Q: The target is YbaY family lipoprotein from Dokdonella: MRQLLSLFLALGLVACQSAPRPKAATLSPASTTTAILGQATYLERIRLAPGATLDVQLIDEEGNTIAQQSFAELHGPPYDFALPYDTTRILSTHRYALRATLRNASGHLEFATDTRVAVTPGGTQRVELRLVRAAAANPR

The starting minibinder is: SDFFRLAEEALRIMRNNPDDEEAFRQVMRLFRQLLRRIEREGDSERARRLRRQAINFAPFFRQLYRARRARRQQ

A model of the two together, with the target as the first chain:
Amino acid sequence: MRQLLSLFLALGLVACQSAPRPKAATLSPASTTTAILGQATYLERIRLAPGATLDVQLIDEEGNTIAQQSFAELHGPPYDFALPYDTTRILSTHRYALRATLRNASGHLEFATDTRVAVTPGGTQRVELRLVRAAAANPR
Amino acid sequence: SDFFRLAEEALRIMRNNPDDEEAFRQVMRLFRQLLRRIEREGDSERARRLRRQAINFAPFFRQLYRARRARRQQ
Repeated sequence: MRQLLSLFLALGLVACQSAPRPKAATLSPASTTTAILGQATYLERIRLAPGATLDVQLIDEEGNTIAQQSFAELHGPPYDFALPYDTTRILSTHRYALRATLRNASGHLEFATDTRVAVTPGGTQRVELRLVRAAAANPR
Repeated sequence: SDFFRLAEEALRIMRNNPDDEEAFRQVMRLFRQLLRRIEREGDSERARRLRRQAINFAPFFRQLYRARRARRQQ
């Protein structure tokens, strides 16, 4: 209970520390309020210990990161995610994909997407990310 | 799941409120309603589910707020 309250207070504290800006910078495109919604899951019948982190990236066809979000204090699998992105970086003639990694509390990679998962930003479909075991994988 | 409904409602609030103070206030109102439901439920399975939603919602909202502020920089 107190840990959840501390998390909620930290959220409010961060927002309160963001002092209001002068109104001179008023143009905020509605498109900055879009997100890709989805689930990441794996087939193995195991659960990671508390402290696991899911990282989700939206990448373009050249491998540039368009958006990235890290999710902690997970409950799953399946792991729900919402990845906000900047629609002004989306070109209708380009292709985009998601990739994800799931690390344990020690930072070791446990699961990742096998191949990038194609997405069309701006659609209403929820995305399914299949994670596979990163057996023996070490970040080198 | 209820996470998707919460996320979609927060996105709608952000889209419908171009003023950052009002948008933030309305999303925080939504979050506080979730906290009050958690307090009422005690140790129920529903309360555990609501706590998971709250935990997953905080980093999502923080990312939205940061993205909105970054796009408003001149």

How does it sit?

A: The helical binder has no reliably predicted placement on the target. All structures and binding effects here are computed, with nothing measured. Each mutant is compared with the parent, the best design so far, which stays unless a mutant replaces it.

Q: What does Ala58Tyr do in the binder's third helix?

A: With no dependable contacts to start from, predicted binding is essentially unchanged. The placement remains uncertain.

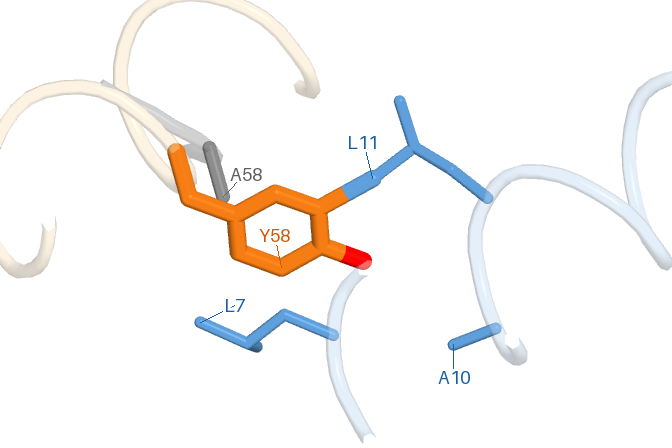
Ala58Tyr with target Leu7, Ala10 and Leu11; in close-ups the old side chain is gray, the new one orange and target residues blue. These views use one predicted model apiece and draw its polar contacts as dashes; the text counts only contacts that most of the models share.

Q: And Leu11Lys, in the first helix?

A: This leucine has no established partner either. The mutant scores about the same and still lacks a settled position.

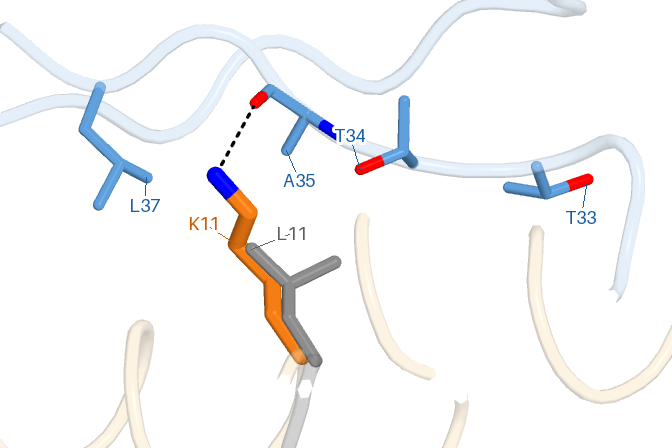
Leu11Lys with target Thr33, Thr34, Ala35 and Leu37.

Q: What about Tyr65Arg, in the third helix?

A: Tyr65's partners are also unknown. The substitution is predicted to weaken binding, and without a trustworthy pose, contacts cannot explain why.

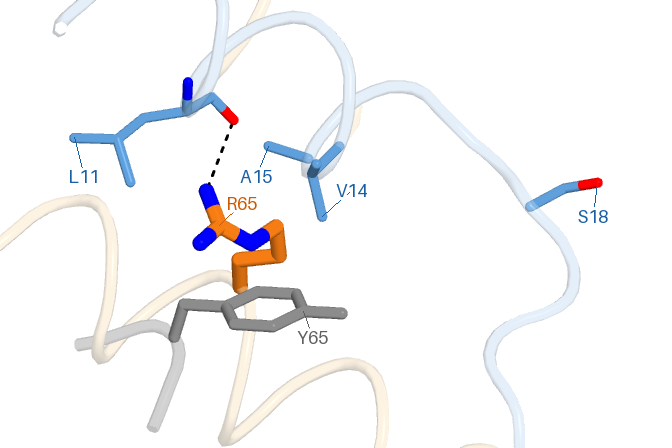
Tyr65Arg with target Leu11, Val14, Ala15 and Ser18.

Q: Arg71Gln lies near that helix's end. What happens?

A: Arg71 has no defined contacts. The modelled interface improves, and this mutant becomes the parent. Gln71 hydrogen-bonds to target Thr32, including its backbone, so a neutral amide may help settle the binder.

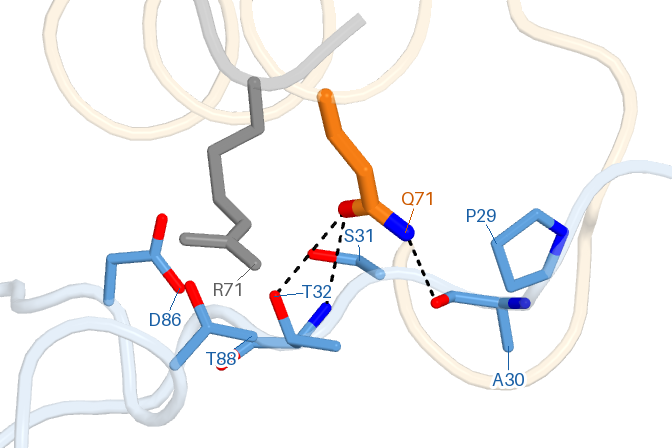
Arg71Gln with target Ala30, Ser31, Thr32 and neighbours.

Q: Binder Phe60 rests against target Ala82 and Pro84. What of Phe60Tyr?

A: It is inferior by the score. The pose becomes uncertain again, perhaps because the added hydroxyl suits this nonpolar patch poorly.

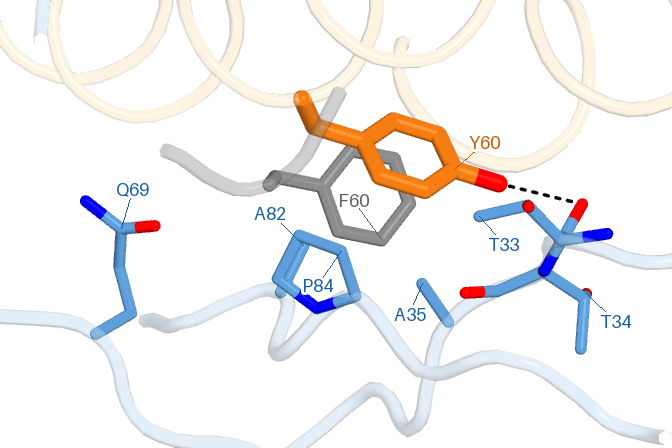
Phe60Tyr with target Ala35, Ala82, Pro84 and neighbours.

Q: Arg52, in the third helix, leans on target His75. How does Arg52Ser fare?

A: It is predicted to bind far more tightly and becomes the parent. Ser52 still touches His75 and hydrogen-bonds to the target backbone at Glu73 and His75. Binder Glu45 and Arg49 also reach His75, while Phe60 gains target Ala35. The small side chain probably lets the helix approach this loop closely.

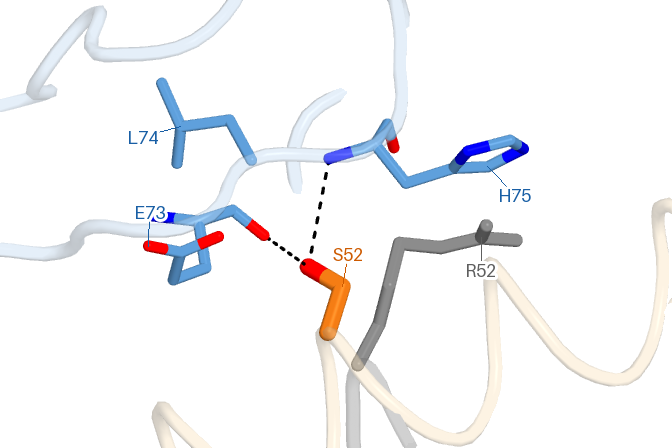
Arg52Ser with target Glu73, Leu74 and His75.

Q: Met14, in the first helix, grazes target Ser31. And Met14Phe?

A: The modelled interface deteriorates sharply. Phe14 finds no lasting partner, and binder Phe60, Gln63 and Gln71 lose contacts. The rigid ring may disturb how the helices sit.

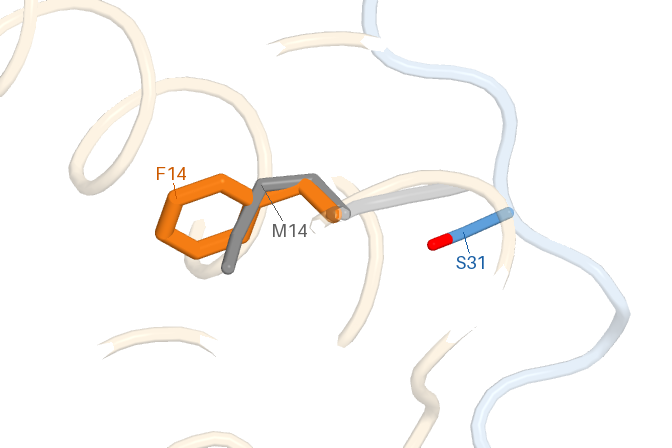
Met14Phe with target Ser31.

Q: What about Phe57Ala, at a third-helix residue with no stable target contact?

A: It is predicted to impair binding greatly. Ala57 makes no contact either, but binder Phe4, Phe31 and Gln63 lose interactions. The ring may support the binder's own packing.

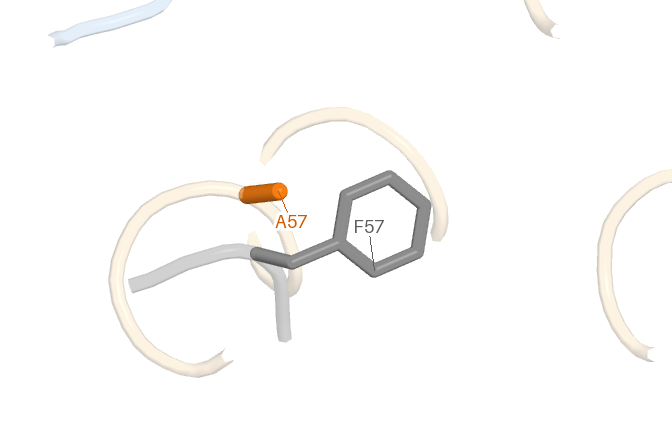
Phe57Ala, with no target residue close enough to draw.

Q: Arg15, in the first helix, brushes target Ala30 and Ser31. What does Arg15Asp do?

A: Predicted binding is much weaker. Asp15 still brushes Ala30, so the contacts explain little.

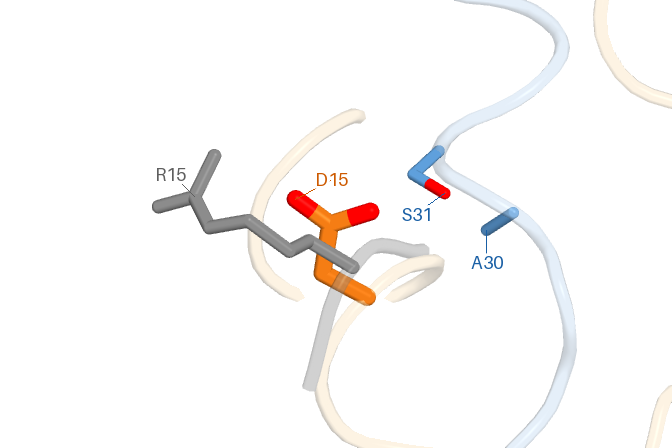
Arg15Asp with target Ala30 and Ser31.

Q: Ile55, in the third helix, lies against target Gln3, Leu7 and Glu73. And Ile55Arg?

A: This is predicted to strengthen binding and becomes the parent. Arg55 forms a salt bridge with Glu73, a plausible source of the gain. The pose also shifts: binder Leu11 meets target Leu37 and Thr124, and Met14 meets target Thr34, while binder Ser1 and Phe3 leave target Asp80.

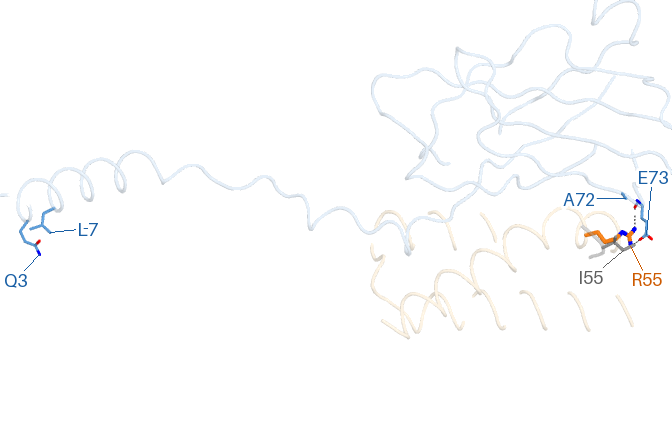
Ile55Arg with target Gln3, Leu7, Ala72 and Glu73.

Q: Binder Arg15 now skims target Thr124. How does Arg15Asp fare in this parent?

A: It is far inferior by the score. Asp15 has no steady partner, and binder Leu11 and Met14 lose target Thr124 and Thr34. Since both poses disfavor it, the charge reversal or aspartate's poor helix propensity may be responsible.

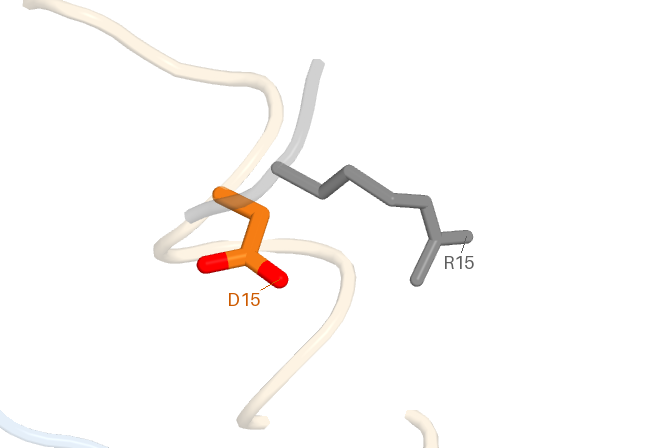
Arg15Asp, with the old binder laid onto the new pose and no target residue close enough to draw.

Q: What about Arg55Lys, at the salt bridge to target Glu73?

A: Predicted binding hardly moves. Lysine keeps both the packing and the bridge, suggesting that either long, positive side chain serves.

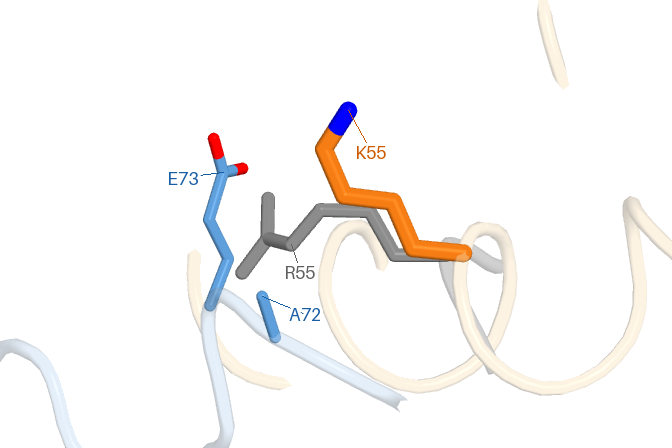
Arg55Lys with target Ala72 and Glu73.

Q: Pro59, in the third helix, sits against target Gln69. And Pro59Gly?

A: The mutant is predicted to bind far more weakly. Gly59 loses that contact, and the pose shifts, pulling binder Leu11 and Met14 from their partners. Proline may supply both packing and a useful backbone shape.

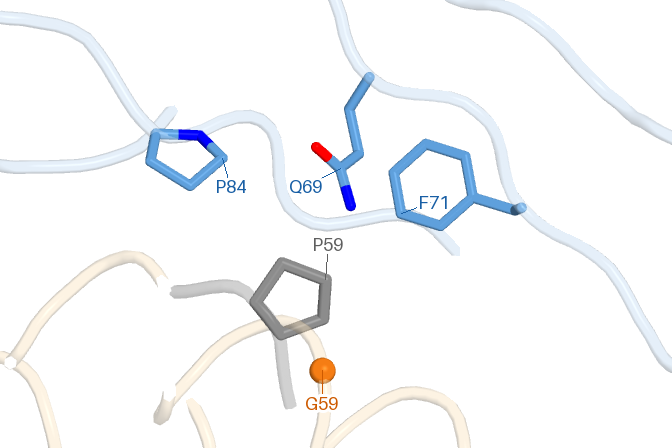
Pro59Gly with target Gln69, Phe71 and Pro84.

Q: Arg68, further along, has no persistent target contact. What does Arg68His do?

A: The modelled interface deteriorates. His68 just reaches target Ala30, and the binder shifts, with Met14 leaving target Thr34 and Phe60 leaving target Ala82. Why it moves is unclear.

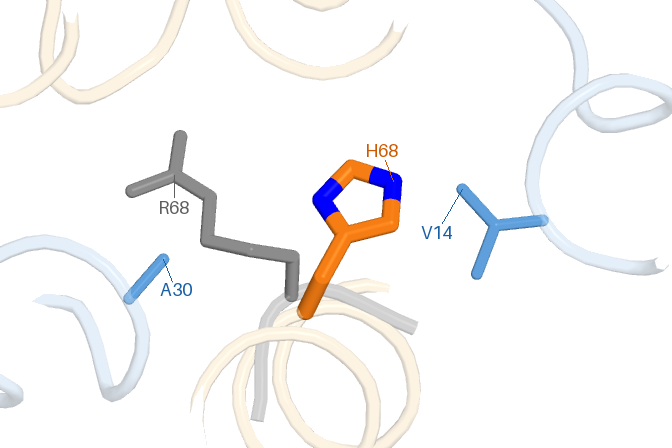
Arg68His with target Val14 and Ala30, the old binder laid onto the new pose.

Q: Binder Asn56 touches target Phe71 and Phe81 and hydrogen-bonds to the backbone of target Asp80 and Ala82. What of Asn56Ala?

A: The score is about level. Ala56 rests on Asp80 and keeps the backbone-to-backbone bond with Ala82, which may matter more than the side chain.

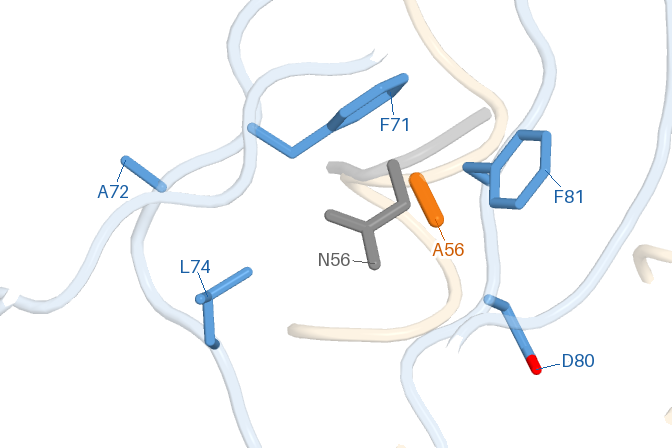
Asn56Ala with target Phe71, Asp80, Phe81 and neighbours.

Q: And Pro59Ala, at the contact with target Gln69?

A: It is predicted to weaken binding substantially. Ala59 only grazes Gln69, the pose shifts, and binder Asn56 loses its backbone bond to target Ala82. With glycine also disfavored, proline's ring itself seems important.

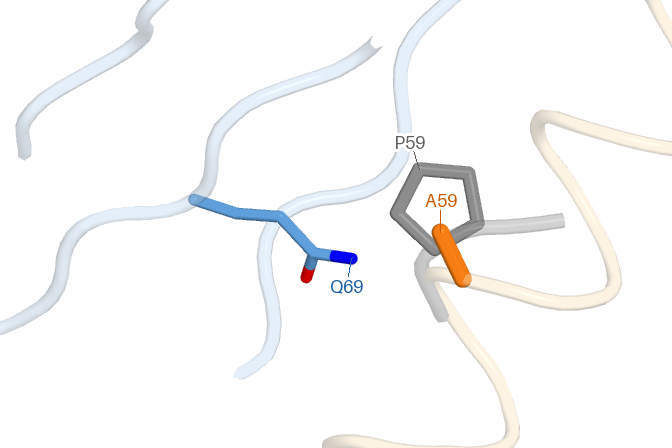
Pro59Ala with target Gln69.

Q: Binder Leu11 nestles among target Thr34, Leu37 and Thr124. What does Leu11Phe do?

A: The modelled interface deteriorates badly. Phe11 touches target Thr34 and Ala35 instead, the binder moves, and Arg55 loses its packing on target Glu73. The ring is probably too bulky here; lysine was tolerated only before there was a settled pose.

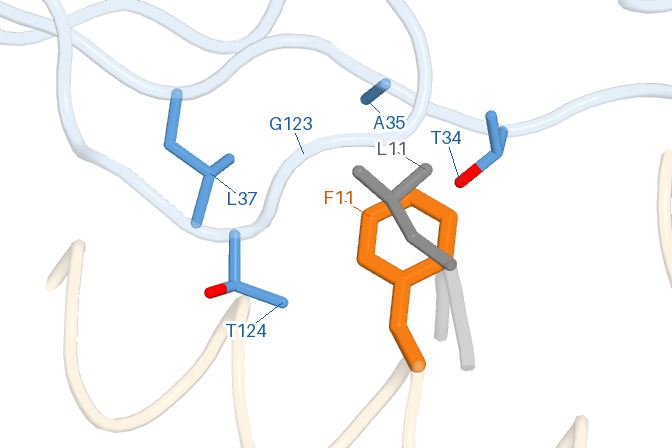
Leu11Phe with target Thr34, Ala35, Leu37, Gly123 and Thr124.

Q: Binder Phe57 now covers target Asp80, Phe81 and Ala82. And Phe57Trp?

A: It is predicted to impair binding severely. Trp57 hydrogen-bonds to Asp80 and reaches target Leu37, but leaves Phe81, and the shifted binder loses contacts at Leu11, Met14 and Glu45. Alanine was apparently too small and tryptophan is too large.

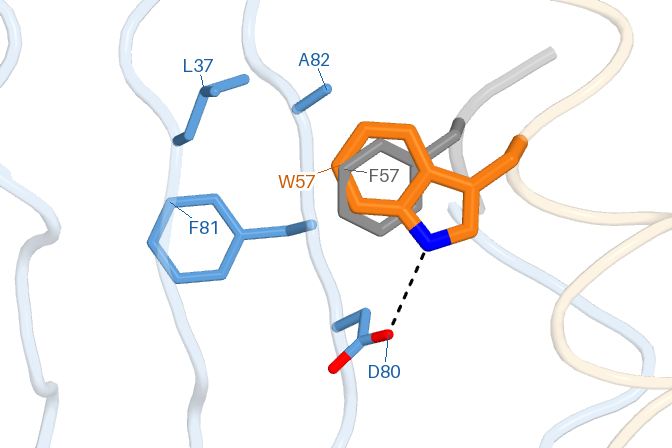
Phe57Trp with target Leu37, Asp80, Phe81 and Ala82.

Q: Glu45, early in the third helix, touches and hydrogen-bonds to target His75. What about Glu45Thr?

A: Predicted binding stays about the same. Thr45 hardly reaches His75, so that hydrogen bond appears dispensable.

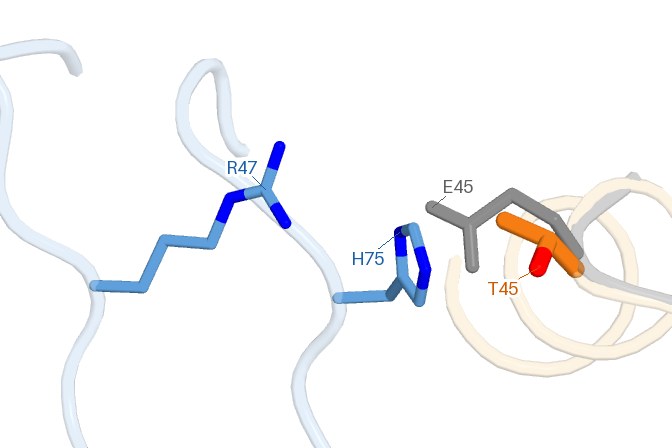
Glu45Thr with target Arg47 and His75.

Q: Which design is best overall?

A: The parent carrying Arg52Ser/Ile55Arg/Arg71Gln has a confidently modelled interface and is predicted to bind far more tightly than the start: SDFFRLAEEALRIMRNNPDDEEAFRQVMRLFRQLLRRIEREGDSERARRLRSQARNFAPFFRQLYRARRAQRQQ

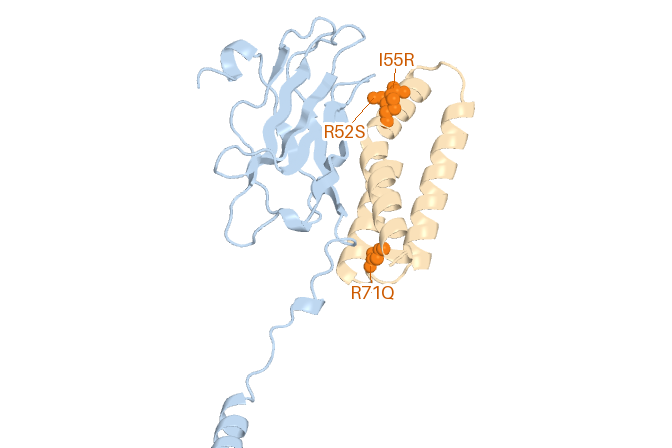
The final complex, with the target pale blue, the binder pale orange and side chains that differ from the start as orange spheres.

Q: What does this target want from a binder?

A: The predictions favor two helices lying across its strands and neighbouring loops. On the binder's third helix, they favor a small hydrogen-bonding residue at 52 for the target's Glu73–His75 backbone, and arginine or lysine at 55 for target Glu73. They favor a backbone bond from 56 to target Ala82, proline at 59 against target Gln69, and phenylalanines at 57 and 60 over the target's Asp80–Pro84 stretch. Gln71 helped early but has no steady contact in the final pose.

On the first helix, binder Phe4, Ala7, Leu11 and Met14 supply nonpolar packing around target Thr34 and Leu37, and Glu8 pairs with target Arg126, though only 11 and 14 were varied.

The predictions tolerate smaller side chains at binder positions 45 and 56. They disfavor phenylalanine at 11 or 14, aspartate at 15, alanine or tryptophan at 57, glycine or alanine at 59, tyrosine at 60 and histidine at 68. Even residues with little target contact can be costly to change.